Biochemist: How does this starting nanobody sit on its target, a thioredoxin domain-containing protein from Panagrolaimidae?

Target: MSFFRSAASGVRSLFSATRGTTPPRVSTPPTIQKQTRRYCDEAPEHKIICIEDYDQFRDAVLNSSYPVLVAFHADWSGPCQMYIPRVENAAMHYDLLTVAKVNIDYCSDVAQEYGVENVPTLISFNHGEEISRSEGVLEEDNLYNLCEHIIEHVHQ

Starting nanobody: QVQLQESGGGLVQAGGSLRLSCAVSGSIENIVAEGWYRQAPGKQREFVASIPRDGSIKYRDSVKGRFTISRDNAKNTVYLQMNSLKPEDTAVYYCNAAAFDEESALLVKLYWGQGTQVTVSS

In silico complex, binder last:
């Protein structure tokens, strides 16, 4: 029998979706046509956000008017390489849900503040408040259940 | 399951050099990356350098060209050579390792040393 070693409870409350379930369309990024940063260049600019420092985390996550699913990851982590695209794909089914990717090397201060000691780790936020977290790779159904619970929390 | 012991910290004048060492022991076969981080009083921890077992070495922009991370596989020791030190480099420096969890290969855990003080005086 294995336990999750999460520092926080799993899903803390119920939430509901506030918008339709249609994934957002990819928008053309205005200024990054020649950028070669591989892990962020493939994401839609407003739905999937790559966090590079604490100021960006504050603006995109803590100050967001929408729920944000924060994915802590590292380039050297094989599990992250397989899992993060699945998180992105699942979140695209929820118009109100933003994914913020936090690289724990570049954003060690964010990782320290939220006690992230394992990757991958997902932490969901609503109005700057942590509402749930999950360590490790979730099975597909559980990942969708997580997204649903985030959306249900927003409506309650 | 991974233990880390830093050494080599101390007091140095601006422009000087120090070399930090990190002895790594335990389940080293599971390690995927080692690195160095630092934390100044009243500030949050910040990344300094990483040396993945399979991948490119990375540095914080403010230390590029001045700091060099390296690993001696025969000694299981990670080094941080710090040249042209500045007062803003003053901090406790922590060695870090990331290793696959023994119960789940789909989870990578972070391990930390206790830190070594580096003080750069003007």
């Amino acid at each position: 029998m294995s336990f999750f070693r999460s520092a926080a409870s799993g899903v803390r409350s119920l939430f509901s979706a506030t918008r339709g379930t249609t994934p957002p369309r990819v928008s053309t990024p205005p200024t990054i046509q020649k950028q070669t940063r591989r892990y962020c260049d493939e994401a839609p600019e407003h739905k999937i956000i790559c966090i590079e420092d604490y100021d960006q985390f504050r603006d995109a996550v803590l100050n967001s008017s929408y729920p944000v699913l924060v994915a802590f990851h590292a380039d050297w982590s094989g599990p992250c390489q397989m899992y993060i695209p699945r998180v992105e794909n699942a979140a695209m089914h929820y118009d109100l849900l933003t994914v913020a990717k936090v690289n724990i090397d570049y954003c060690s201060d964010v990782a320290q503040e939220y006690g992230v000691e394992n990757v991958p780790t997902l932490i969901s936020f609503n109005h700057g408040e942590e509402i749930s977290r999950s360590e490790g790779v979730l099975e597909e159904d559980n990942l969708y259940n997580l997204c649903e619970h985030i959306i249900e929390h927003v409506h309650q | 399951q991974v233990q880390l012991q830093e050494s080599g910290g101390g007091l140095v004048q601006a422009g000087g050099s120090l070399r930090l060492s990190c002895a790594v022991s335990g389940s080293i076969e599971n390690i995927v990356a080692e690195g160095w981080y630092r934390q100044a009083p009243g500030k949050q921890r910040e990344f300094v350098a990483s040396i993945p077992r399979d991948g490119s070495i990375k540095y914080r922009d403010s230390v590029k060209g001045r700091f060099t991370i390296s690993r001696d596989n025969a000694k299981n020791t990670v080094y941080l050579q710090m040249n042209s030190l500045k007062p803003e480099d003053t901090a406790v420096y922590y060695c870090n390792a990331a290793a696959f969890d023994e119960e789940s290969a789909l989870l990578v855990k972070l391990y930390w040393g206790q830190g070594t003080q580096v003080t750069v005086s003007s």

Structural biologist: All the structures and binding outcomes here are computed, not measured. Numbering is sequential along each chain, without an antibody scheme.

The binder's Val32, Ala33, Pro52, Ala98, Val108 and Leu110 gather around target Trp76. In CDR3, Val108 and Leu110 also form backbone hydrogen bonds with target Val119 and Glu117, respectively. Framework residues, including Tyr37, Arg45 and Phe47, cover the target from Asp105 to Gln112, while binder Lys58 forms a salt bridge with target Asp75. This design is our reference until a mutant outranks it.

Biochemist: What happens with Val32 to Tyr and Leu107 to Ile in the binder?

Structural biologist: Val32, in CDR1, rests against target Trp76, and Leu107, in CDR3, against target Asn118. The mutant ranks far worse, with no reliable pose. Tyrosine may crowd the tryptophan, but either substitution could be responsible.

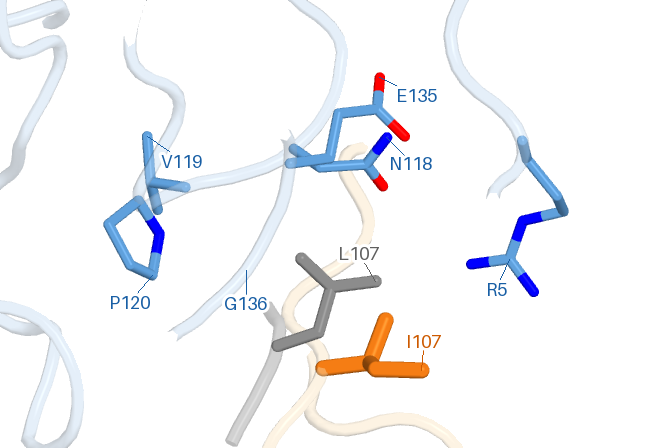
Leu107 to Ile near target Asn118 and Val119, with the old side chain gray, the new one orange and target residues blue. In every panel, a dashed line is a polar contact in that particular model; a bond that most other predictions lack is treated as absent in the text.

Biochemist: And Leu110 to Tyr?

Structural biologist: Leu110 lies against target Trp76, Ile104 and Glu117. The modelled interaction gets much weaker, and the binder's placement becomes uncertain. The larger aromatic ring probably cannot fit where leucine does.

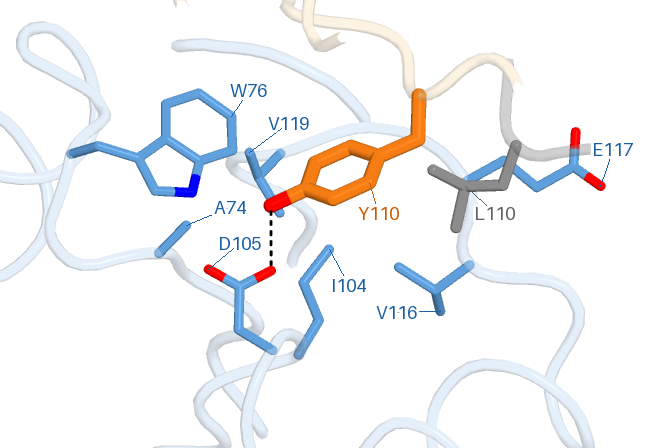
Leu110 to Tyr among target Trp76, Ile104 and Glu117.

Biochemist: What about Glu34 to Val with Lys109 to Arg?

Structural biologist: Glu34, in CDR1, makes no consistent target contact, and Lys109, in CDR3, only grazes target Glu117 and Asn118. The pair ranks far worse and yields no dependable pose. Those sparse contacts don't explain the loss.

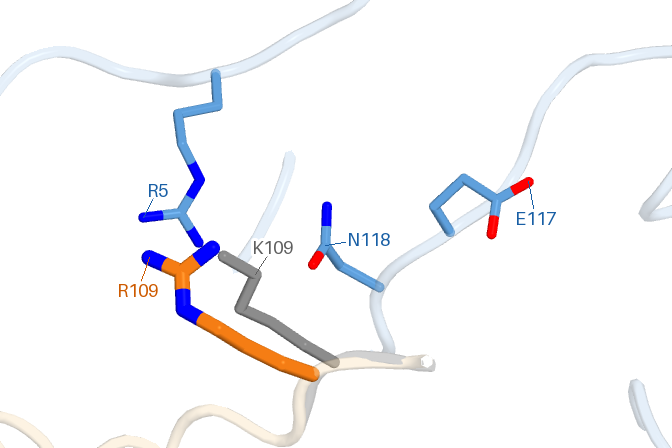
Lys109 to Arg beside target Glu117 and Asn118.

Biochemist: How does Leu106 to Val fare?

Structural biologist: This CDR3 leucine touches target Val137. With valine, the modelled interaction is much weaker, and no convincing pose emerges. The shorter side chain may lack the reach for that hydrophobic contact.

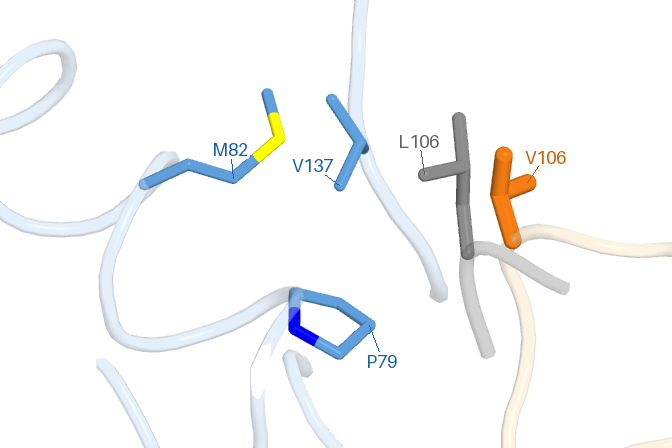
Leu106 to Val near target Pro79, Met82 and Val137.

Biochemist: What does Leu110 to Asn do?

Structural biologist: It replaces the leucine that contacts target Trp76 and Ile104 and pairs with the Glu117 backbone. The ranking falls steeply, and the pose is unresolved. A polar amide probably suits these nonpolar neighbours poorly. Taken with tyrosine, this suggests that both size and hydrophobicity matter here.

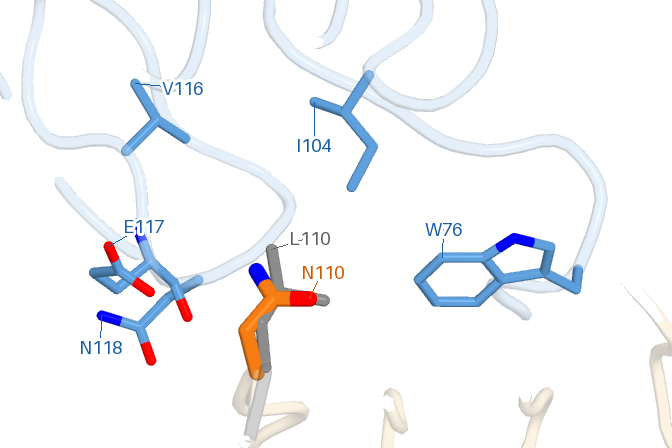
Leu110 to Asn among target Trp76, Ile104 and Glu117.

Biochemist: And Ala33 to Trp?

Structural biologist: Ala33, in CDR1, sits against target Trp76. This mutant ranks far below the reference and cannot be placed with confidence. An indole is probably too bulky for the space around that methyl group.

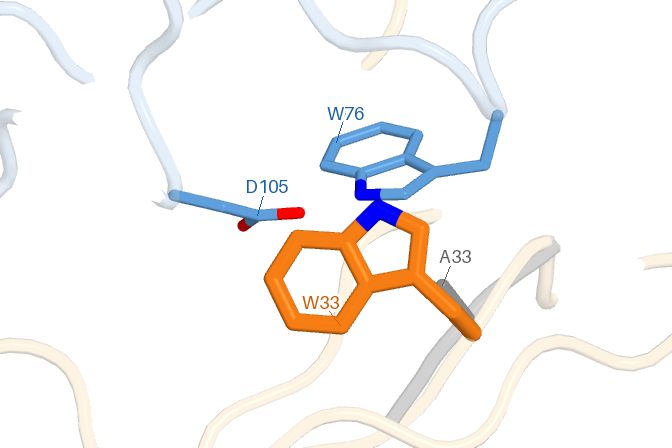
Ala33 to Trp beside target Trp76 and Asp105.

Biochemist: Suppose Ser50 to Ala comes with Val108 to Met?

Structural biologist: Ser50, in CDR2, just brushes target Asp105, while Val108 contacts target Trp76, Pro79 and Val119. The modelled interaction weakens greatly, leaving no trustworthy pose. Methionine's length might disturb the backbone pairing with Val119, though the two effects cannot be separated.

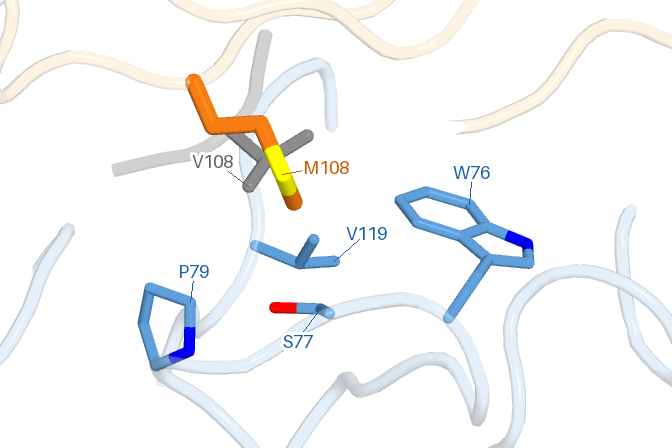
Val108 to Met near target Trp76, Pro79 and Val119.

Biochemist: What about Ile31 to Val with Pro52 to Arg?

Structural biologist: Ile31, in CDR1, has no lasting contact with the target, and Pro52, in CDR2, leans on target Trp76. The mutant ranks far better and becomes the reference, carrying both substitutions forward.

Arg52 still touches Trp76 and adds salt bridges to target Asp75 and Asp105, whereas Val31 gains no steady contact. A positive charge between two carboxylates is the likely benefit, although this pair doesn't isolate it. The pose also shifts. Binder Tyr37 trades its hydrogen bond to Asp105 for one to the target's Ser108 backbone, binder Asn96 bonds to that serine too, and binder Gln39 loses its bond to target Gln112.

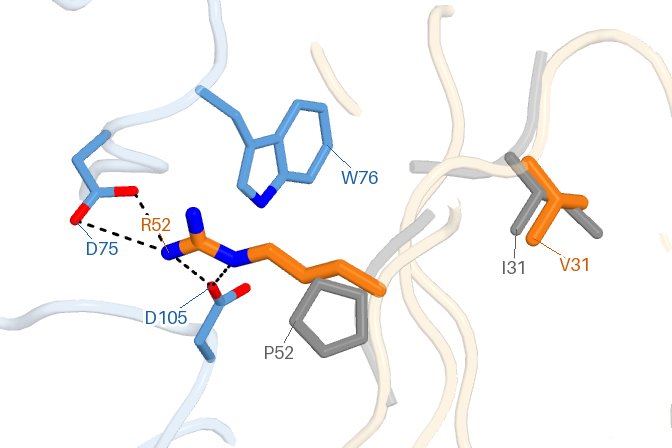
Pro52 to Arg and Ile31 to Val, with target Asp75, Trp76 and Asp105.

Biochemist: How does Arg52 to His compare?

Structural biologist: Arg52 bridges both target aspartates and touches Trp76. Histidine ranks worse. It keeps the tryptophan contact but neither salt bridge, and binder Phe100 loses touch with target Ser77. Since histidine is shorter and mostly neutral, this supports a role for arginine's reach and charge.

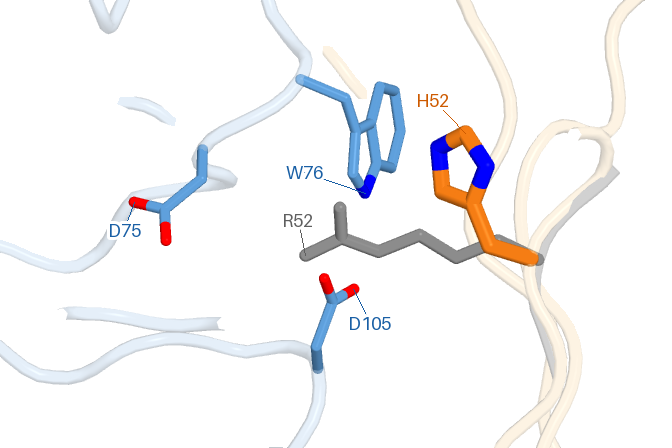
Arg52 to His beside target Asp75, Trp76 and Asp105.

Biochemist: And Val108 to Ile?

Structural biologist: In this reference, Val108 contacts target Trp76 and Val119, bonding to the latter's backbone. The modelled interaction gets much weaker. Isoleucine retains those contacts and reaches target Ser77, which binder Phe100 no longer touches. The extra methyl may displace Phe100, but the contacts hardly account for so large a drop.

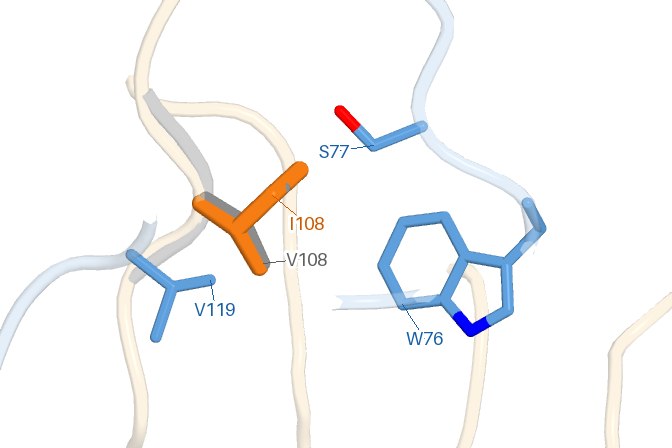
Val108 to Ile near target Trp76, Ser77 and Val119.

Biochemist: What if Arg52 to His is combined with Phe100 to Asn?

Structural biologist: Arg52 holds the two salt bridges, and Phe100, in CDR3, covers target Trp76 and Ser77. Together the substitutions rank far worse, without a credible pose. Histidine alone costs less, which suggests that the phenyl ring supplies useful packing.

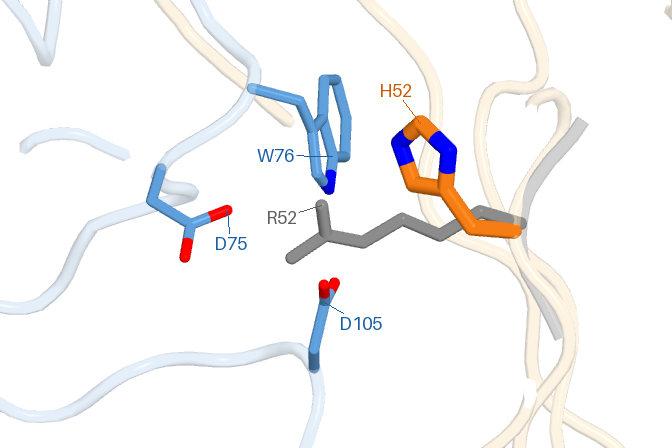
Arg52 to His, with target Asp75, Trp76 and Asp105.

Biochemist: How about Val32 to Asn with Arg52 to Tyr?

Structural biologist: Both existing residues touch target Trp76, and the arginine also pairs with target Asp75 and Asp105. The modelled interaction gets weaker. Both replacements still meet Trp76, and Tyr52 hydrogen-bonds to Asp105. One neutral bond probably cannot replace two salt bridges, though the polar Asn32 may also contribute.

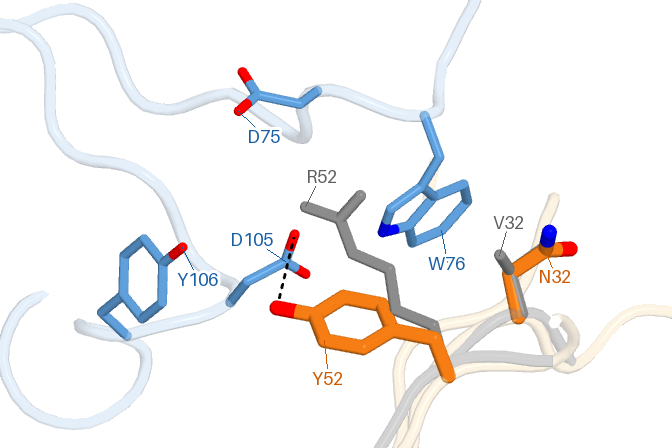
Arg52 to Tyr and Val32 to Asn near target Asp75, Trp76 and Asp105.

Biochemist: And Ser50 to Ile with Arg52 to Ala?

Structural biologist: Ser50 lies at the edge of target Asp105, one of Arg52's two acidic partners. This mutant ranks far worse, and its pose is uncertain. Alanine cannot form the salt bridges, a plausible cause, but isoleucine's added bulk could matter too.

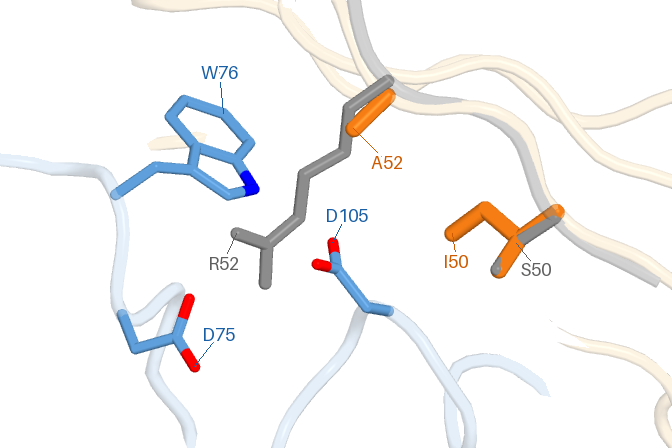
Arg52 to Ala and Ser50 to Ile near target Asp75, Trp76 and Asp105.

Biochemist: What does Ala33 to Val do?

Structural biologist: In the current pose, Ala33 only skims target Trp76 and Asp105. The modelled interaction gets stronger, so Val33 joins the reference. It sits against both residues, although binder Asn96 loses its hydrogen bond to target Ser108. Valine seems to fill a small gap, whereas tryptophan probably overfills this site in the starting design.

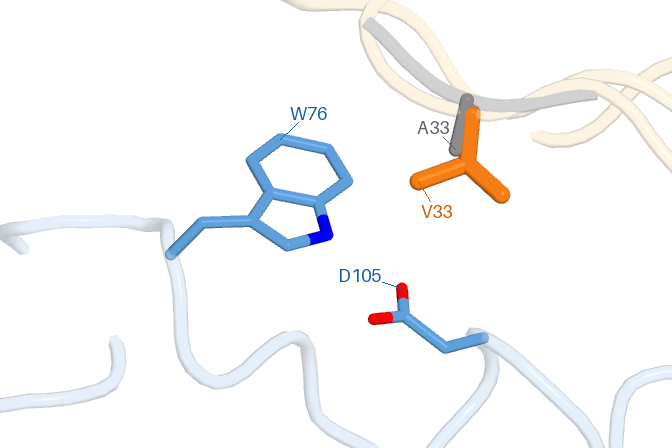
Ala33 to Val beside target Trp76 and Asp105.

Biochemist: What about Lys58 to Arg with Ala98 to Val?

Structural biologist: Lys58, in CDR2, now rests on target Tyr106, and Ala98, in CDR3, on target Trp76. The mutant ranks far worse. Arg58 gains a salt bridge to target Glu52, but Val98 scarcely meets Trp76 and the pose shifts. Binder Val108 and Leu110 lose their backbone bonds, and binder Leu106 pairs with target Val119 instead. Valine's bulk may push CDR3 out of register, though neither substitution is tested alone.

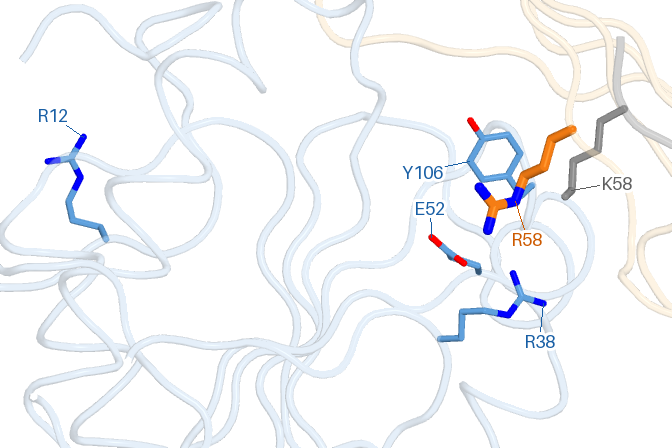
Lys58 to Arg near target Glu52 and Tyr106.

Biochemist: Which design ranks best overall?

Structural biologist: The one combining Ile31 to Val, Ala33 to Val and Pro52 to Arg. It ranks far better than the start, and its interface is predicted with confidence.

Final nanobody: QVQLQESGGGLVQAGGSLRLSCAVSGSIENVVVEGWYRQAPGKQREFVASIRRDGSIKYRDSVKGRFTISRDNAKNTVYLQMNSLKPEDTAVYYCNAAAFDEESALLVKLYWGQGTQVTVSS

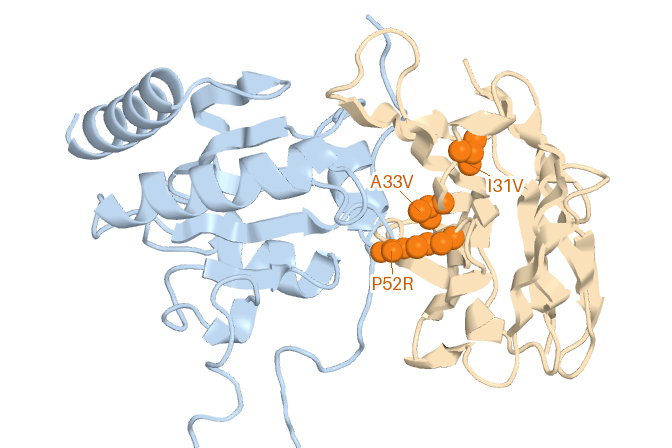
The final complex, with the target pale blue, the binder pale orange and side chains that differ from the start as orange spheres.

Biochemist: So what does this target want from a binder?

Structural biologist: The predictions favor a long, positive side chain at binder position 52, with arginine bridging target Asp75 and Asp105. Around target Trp76, they favor closely fitted nonpolar residues: the binder's Val32, Val33, Ala98, Phe100 and Val108. Binder Val108 and Leu110 keep CDR3 paired with the backbone of target Val119 and Glu117, leucine is preferred to valine at binder position 106, and framework Tyr37, Arg45 and Trp112 cover the target helix around Ser108 to Gln112.

They disfavor removing the charge at binder position 52, placing a large ring at 33 or 110, making 110 polar, or enlarging 108 even by one carbon. Losing the ring at 100 and enlarging 98 also look risky, though that evidence comes from paired substitutions. An extra salt bridge appears to be poor compensation for disturbing the CDR3 backbone pairing.